Biochemist: What surface does this 93-residue minibinder cover on its target, a hemerythrin-like domain-containing protein from unclassified Spirochaetota?

Structural biologist: Two binder helices lie across the target's N-terminus, parts of its helices and an adjoining loop, a mix of nonpolar and polar side chains. All structures and binding changes here are computed, not measured.

Biochemist: The target sequence is MPFVEWKDELSVGVQSIDAQHKNLLGIINELHDAMQHGKGKDALFSVFEKMSQYADEHFTYEEKILTDHNYPLLAGQKAQHEEFTRKAEEFKEGFDSGRALISVSVLDFLRDWWVSHIAQSDKKYASFLEGKDVK

The starting binder is MSESERELRKVLRFALEEARNYLEHARESDEAEEVLEKHRGGSAFYWEEALEVAEIGLEDGDISPETARRILRRLRKARARFERAAEEELARR

Here is the predicted structure of the unmutated complex.
Amino acid sequence: MPFVEWKDELSVGVQSIDAQHKNLLGIINELHDAMQHGKGKDALFSVFEKMSQYADEHFTYEEKILTDHNYPLLAGQKAQHEEFTRKAEEFKEGFDSGRALISVSVLDFLRDWWVSHIAQSDKKYASFLEGKDVK
Amino acid sequence: MSESERELRKVLRFALEEARNYLEHARESDEAEEVLEKHRGGSAFYWEEALEVAEIGLEDGDISPETARRILRRLRKARARFERAAEEELARR
Repeated sequence: MPFVEWKDELSVGVQSIDAQHKNLLGIINELHDAMQHGKGKDALFSVFEKMSQYADEHFTYEEKILTDHNYPLLAGQKAQHEEFTRKAEEFKEGFDSGRALISVSVLDFLRDWWVSHIAQSDKKYASFLEGKDVK
Repeated sequence: MSESERELRKVLRFALEEARNYLEHARESDEAEEVLEKHRGGSAFYWEEALEVAEIGLEDGDISPETARRILRRLRKARARFERAAEEELARR
């Protein structure tokens, strides 16, 4: 039983992007699994960093596709990506300073943010890209 | 509501939701014991997090001992309820 499940309604109709979204959800499940197995603070942070790094790669990939096809709502998409990056940096700074831990709040934020972002923002561009032969 | 109390209540809510989900999953699983044992690991983690949040909040004067004790008691009771339900589920097999 995964902490967050891929469901077919999350698909945006682009195989490469869907694969990246599945990988992102998989990393969230990896973090949850590490907590369930009592992993220490550094191990939890390592999984969080893996998530943050992959998210940056994913945002770059996704934004390039949307830029190349002149997606009219790109600015809004970028703003949500910047919100995630800013929040992720906040968590990292809290951990590096010893002020905070990778916690239930972090896990809850990751699940809620990614599922909501995919289901709402990414689905909007799915309709736009439909017929543009994006793989 | 103080920041410490808000954080403690987040942990409690998350732990309650997880316990419910794992019990439901175990009832449908051929590997019920493994499913339930996985939640015990998480339950221990959530308990330790709650203790840390409470300790910091008490040191900072951000939460009263009465409020912290009340929320921790609810979490402890939720853990006990899970253990009873888990035992009942395994006994049915």

Take N21Q, where the binder's Asn21 in helix 1 grazes target Met1. How does predicted affinity change?

Structural biologist: Predicted affinity rises. Gln21 rests against target Met1, probably because its extra methylene gives it the reach, and the binder's Lys38 backbone gains a hydrogen bond to target Gln36. This design becomes the reference, the best so far, on which further mutations are made.

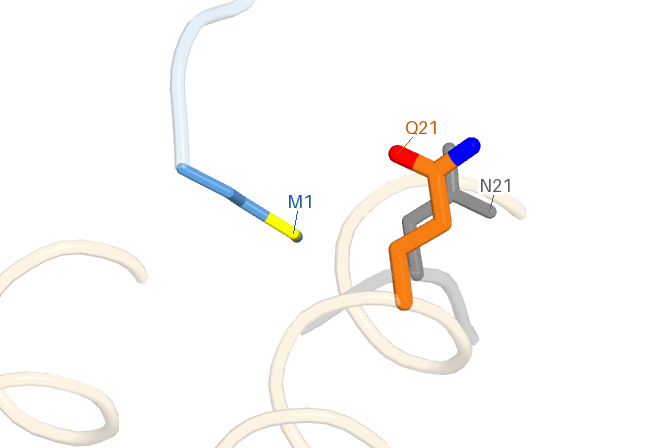
N21Q beside target Met1, with the old side chain gray, the new one orange and target residues blue. The close-ups each come from a single predicted structure, whose polar contacts are dashed; the discussion ignores those that don't recur across predictions.

Biochemist: In helix 1, Val11 has no steady target contact and Glu18 hydrogen-bonds to target His32. Would V11I+E18Q tighten or loosen the grip?

Structural biologist: Loosen it, by prediction, so both are dropped. Gln18 keeps the hydrogen bond and Ile11 makes no lasting contact. Losing the charge may matter, but the mutations aren't separated.

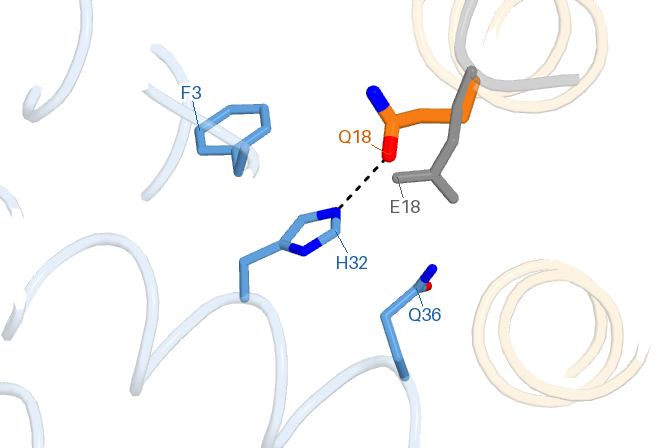
E18Q with target Phe3, His32 and Gln36.

Biochemist: Gly42 in helix 2 brushes target Met35 and Gln36. Is G42R a better binder, worse, or equivalent?

Structural biologist: A far worse one is predicted, and the reference stays. The binder can't be placed reliably. Perhaps a long, charged side chain is hard to accommodate so close to that target helix.

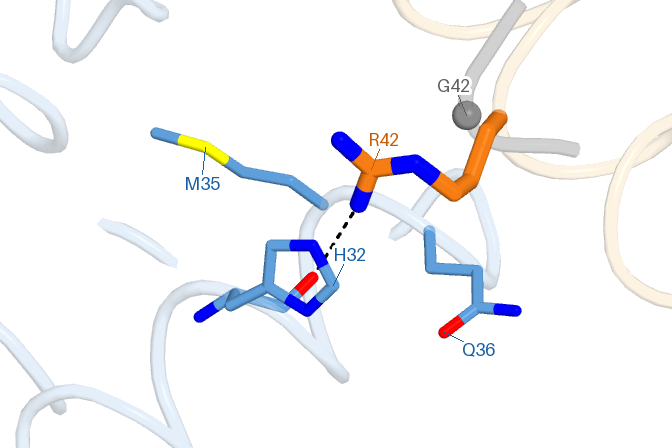
G42R with target His32, Met35 and Gln36.

Biochemist: His25 in helix 1 leans on target Met1. If H25E were the only difference, would binding remain the same?

Structural biologist: No, it is expected to decrease, so His25 stays. Glu25 hardly reaches target Met1, and the binder's Tyr22 loses contact with it too. A ring probably suits methionine better than a carboxylate does.

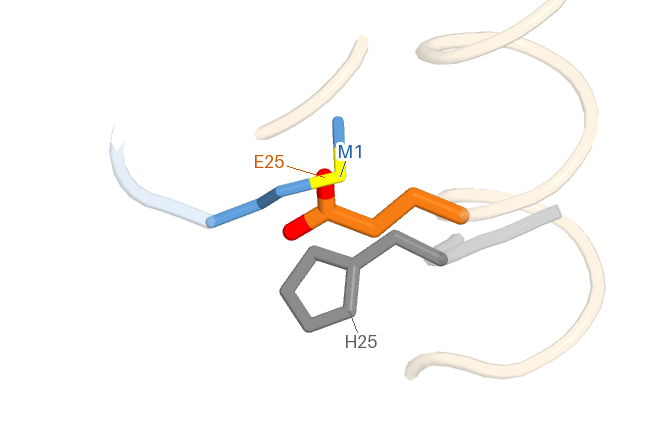
H25E beside target Met1.

Biochemist: Glu52 in helix 2 lies against target Leu101. What does E52P do to predicted affinity?

Structural biologist: It falls sharply, and no dependable complex emerges. Proline lacks the amide hydrogen that a helix needs, so it likely distorts helix 2. We keep Glu52.

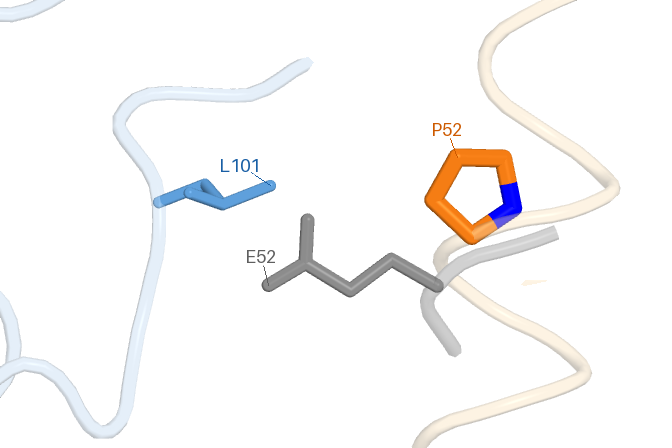
E52P beside target Leu101.

Biochemist: Would E18W, replacing the binder's hydrogen-bond partner for target His32, tighten or loosen the grip?

Structural biologist: Loosen it greatly, the predictions say, leaving the binding mode uncertain. Tryptophan removes the carboxylate and may be too bulky here. Glu18 remains.

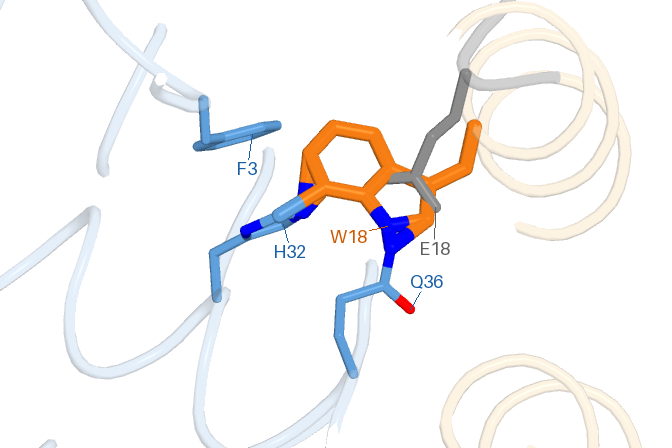
E18W with target Phe3, His32 and Gln36.

Biochemist: The binder's Gln21 rests against target Met1. How would you rate Q21R?

Structural biologist: As a better predicted binder, and the new reference. Arg21 keeps that contact and hydrogen-bonds to the backbone of target Pro2. Its long stem seems to suit methionine while its tip reaches a carbonyl. The binder's Tyr46 and Gly42 backbone also gain hydrogen bonds to target Gln36.

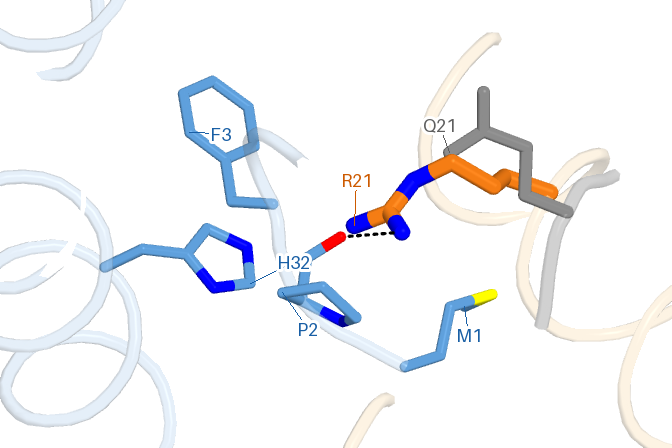
Q21R with target Met1, Pro2, Phe3 and His32.

Biochemist: Phe14 in helix 1 nestles among target Phe3, Val104, Leu107 and Asp108. With F14L alone, would binding remain the same?

Structural biologist: No, predicted binding drops steeply, with no trustworthy placement. In this setting, the smaller leucine may leave that largely nonpolar patch underfilled. The reference keeps Phe14.

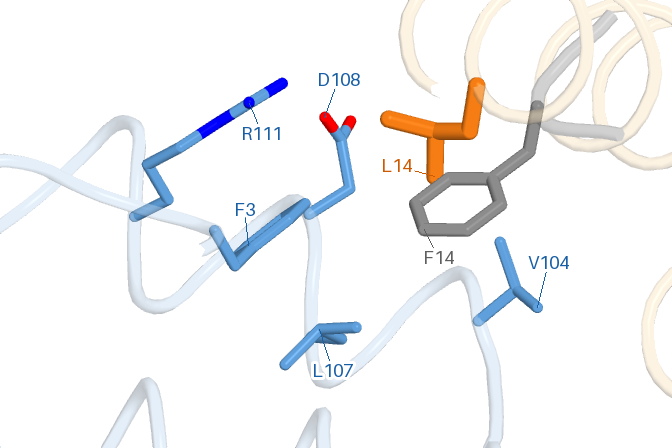
F14L with target Phe3, Val104, Leu107, Asp108 and Arg111.

Biochemist: The binder's His25 still contacts target Met1. How does predicted affinity respond to H25E with Arg21 present?

Structural biologist: It falls, so His25 stays. This time Glu25 touches target Met1 and hydrogen-bonds to its backbone, while the binder's Lys38 loses its backbone bond to target Gln36. A new hydrogen bond apparently needn't repay the loss of a ring.

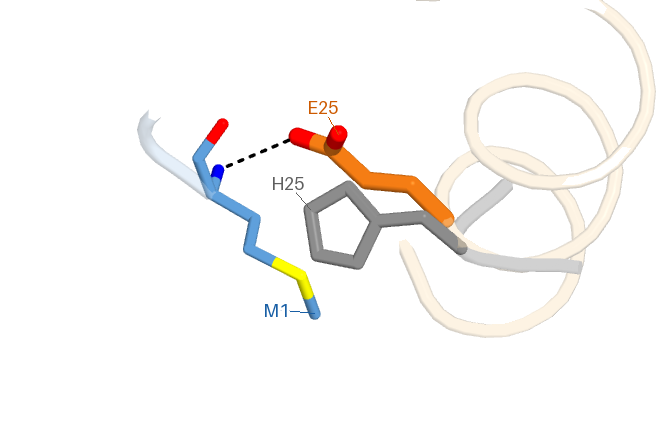
H25E next to target Met1.

Biochemist: Glu49 in helix 2 touches target Ser103 and Val104, hydrogen-bonding to the latter's backbone. Does E49D tighten or loosen the grip?

Structural biologist: It tightens the modelled grip and joins the reference. Asp49 makes the same contacts, and the binder's Tyr22 leaves target Met1, so contacts don't explain the gain. A shorter side chain may give up less freedom on forming that bond.

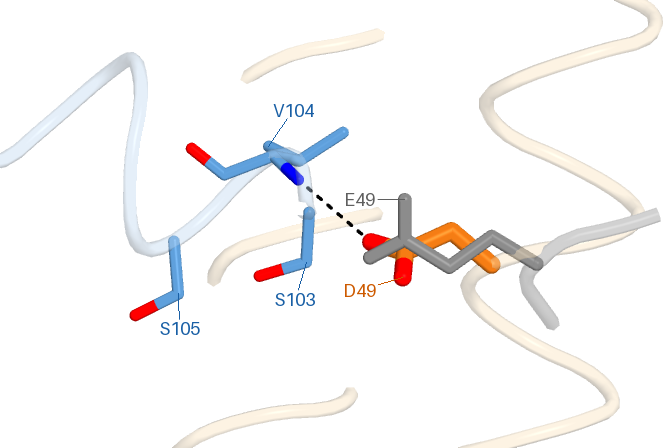
E49D with target Ser103, Val104 and Ser105.

Biochemist: The binder's Phe14 meets target Phe3, Val104 and Leu107, while Gly42 skims target Met35 and Gln36. Is F14L+G42L better, worse or equivalent?

Structural biologist: Better, as computed, and both are carried forward. Leu14 contacts target Val104 and Asp108, and Leu42 lies against target His32 and Gln36. The binder's Lys10 and Arg13 gain salt bridges to target Asp108, though Arg13 nears the like-charged target Arg111. Since F14L alone fared badly, Leu42 may compensate by letting the binder settle differently. But G42L isn't tested alone, and Asp49 has arrived in between.

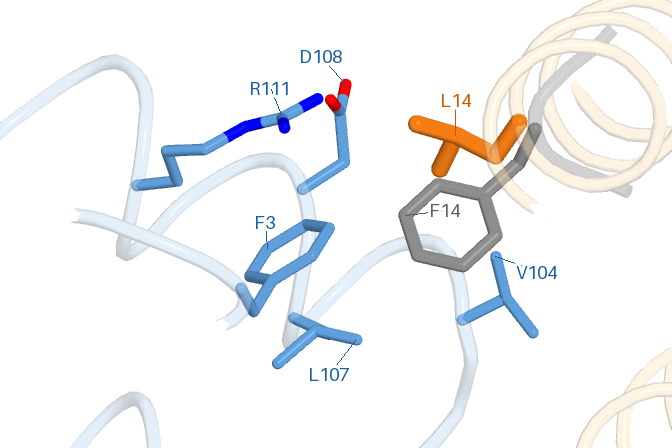
F14L, from F14L+G42L, with target Phe3, Val104, Leu107, Asp108 and Arg111.

Biochemist: Gly41 in helix 2 makes glancing contact with target Met35 and Gln36. Would G41N leave binding the same?

Structural biologist: No, a decrease is predicted, so Gly41 stays. Asn41 touches target Gln36 and hydrogen-bonds to its backbone, while the binder's Lys10 leaves target Ser105. The contacts offer no clear reason for the decline.

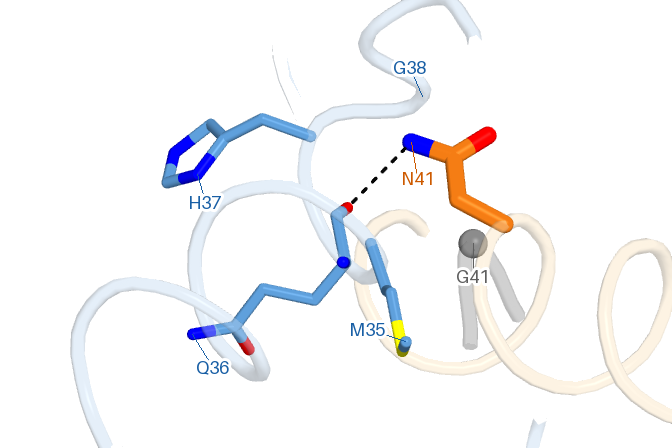
G41N with target Met35, Gln36, His37 and Gly38.

Biochemist: The binder's Leu14 sits against target Val104 and Asp108. Describe the change in predicted affinity from L14R.

Structural biologist: It plunges, and Leu14 is retained. Arg14 touches target Phe3 and Val104 and forms a salt bridge with Asp108, but the binder's Lys10 loses its own. The new charge also approaches target Arg111. Repulsion and a charge in a greasy patch probably both cost.

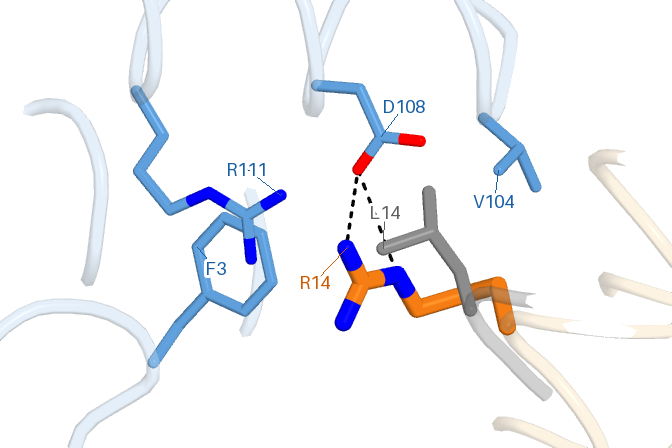
L14R with target Phe3, Val104, Asp108 and Arg111.

Biochemist: Glu17 in helix 1 forms a salt bridge with target Arg111. Would E17L tighten or loosen the grip?

Structural biologist: Neither, likely: predicted binding is about level, and the reference stands. Leu17 finds no steady partner, and the binder's Arg13 moves away from target Asp108 and Arg111. These bridges may be worth little, or reduced repulsion may offset their loss.

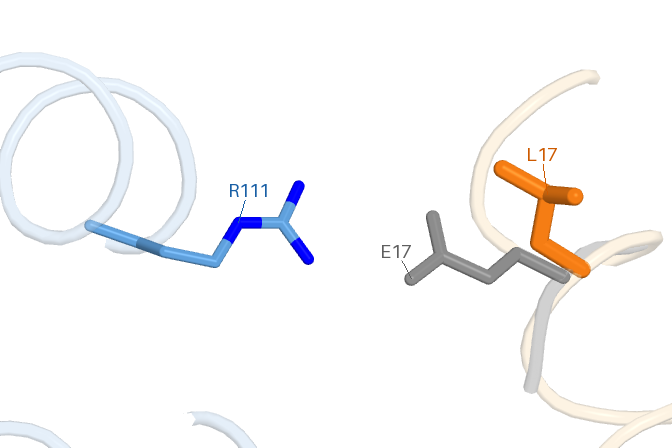
E17L beside target Arg111.

Biochemist: Glu7 in helix 1 hydrogen-bonds to target Ser105. How does E7D compare?

Structural biologist: About equivalent in the predictions, so it isn't adopted. Asp7 keeps the bond, suggesting either length serves. The binder's Lys10 loses its contacts with target Ser105 and Asp108, salt bridge included, at little apparent cost.

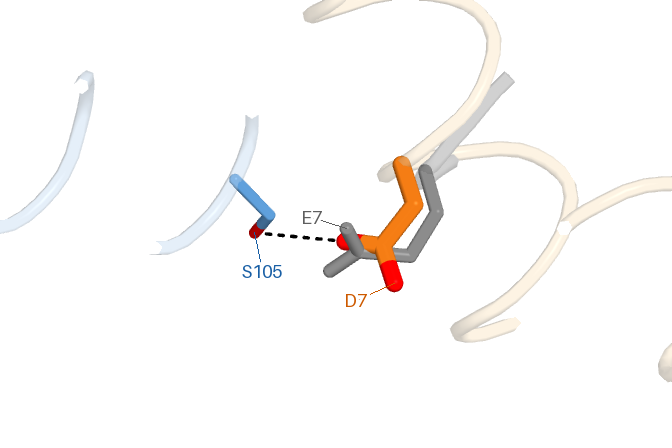
E7D beside target Ser105.

Biochemist: The binder's Glu7 bonds to target Ser105, and Arg21 engages target Met1 and Pro2. With E7R+R21Q, would binding remain the same?

Structural biologist: No, it is predicted to be far weaker, with no convincing arrangement, and both are discarded. Gln21 undoes an earlier gain, but it has supported a complex before, so the charge reversal at binder position 7 may contribute. The pair can't apportion the loss.

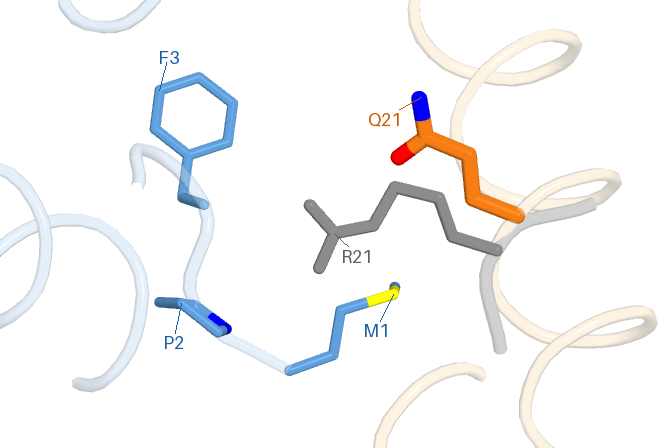
R21Q, from E7R+R21Q, with target Met1, Pro2 and Phe3.

Biochemist: Lys10 in helix 1 touches target Ser105 and Asp108, forming a salt bridge with the latter. What happens to predicted affinity with K10I?

Structural biologist: It rises, making this the reference. Ile10 touches both residues without the bridge, and the binder's Leu14 gains contact with target Phe3, though Glu7 loses its bond to target Ser105. Compact nonpolar packing may be worth more here than a flexible ion pair competing with water.

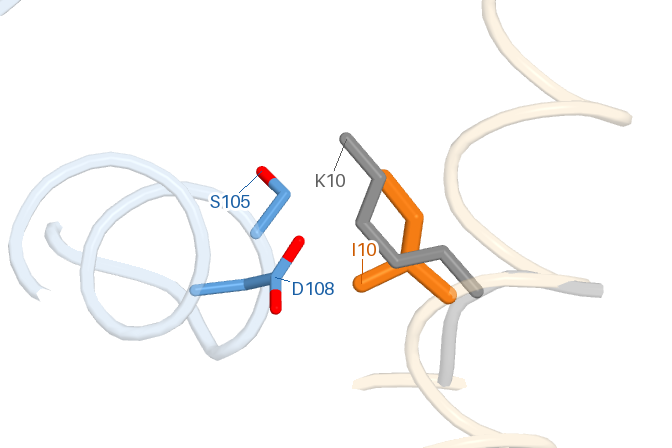
K10I with target Ser105 and Asp108.

Biochemist: The binder's Glu52 now only grazes target Leu101. Does E52K tighten or loosen the grip?

Structural biologist: Probably neither, by prediction, so Glu52 stays. Lys52 lies against target Leu101. Tolerance of either charge suggests a peripheral position, and fits the idea that proline harmed the helix itself.

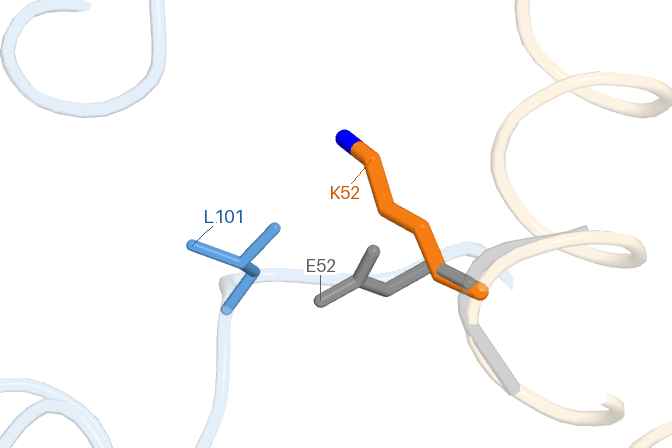
E52K beside target Leu101.

Biochemist: Which design is best overall?

Structural biologist: The one carrying K10I+F14L+N21R+G42L+E49D. It is predicted to bind far better than the start, with a confidently modelled interface.

Its sequence is MSESERELRIVLRLALEEARRYLEHARESDEAEEVLEKHRGLSAFYWEDALEVAEIGLEDGDISPETARRILRRLRKARARFERAAEEELARR

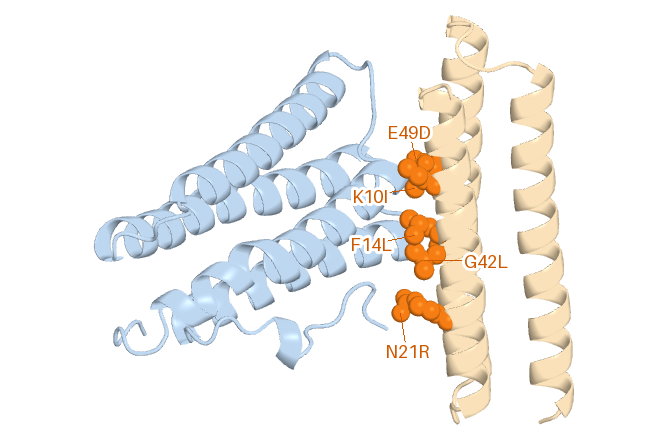
The final complex, with the target pale blue, the binder pale orange and side chains that differ from the start as orange spheres.

Biochemist: So what does this target want from a binder?

Structural biologist: The predictions favor nonpolar cover for target Phe3 and Val104, edged with hydrogen bonds. On binder helix 1, that means a hydrophobic residue at 14, with leucine succeeding only in designs that also have Leu42 and Asp49, and isoleucine at 10 against target Ser105 and Asp108. They favor keeping Glu18 for target His32, with a long hydrogen-bond donor, Arg21, and the His25 ring at the target's N-terminus.

On binder helix 2, they favor Leu42, tested only together with Leu14, against target His32 and Gln36, and a short carboxylate, Asp49, at the backbone of target Val104. The binder's Phe45 covers target Met35, Leu44 and Val104, and Tyr46 also meets Val104, though neither is varied. Binder positions 17 and 52 allow some latitude, and either acid serves at 7.

The predictions disfavor binder arginine at 14 or 42, tryptophan at 18, glutamate at 25, asparagine at 41 and proline at 52. An added hydrogen bond or salt bridge is not by itself a sign of stronger predicted binding here.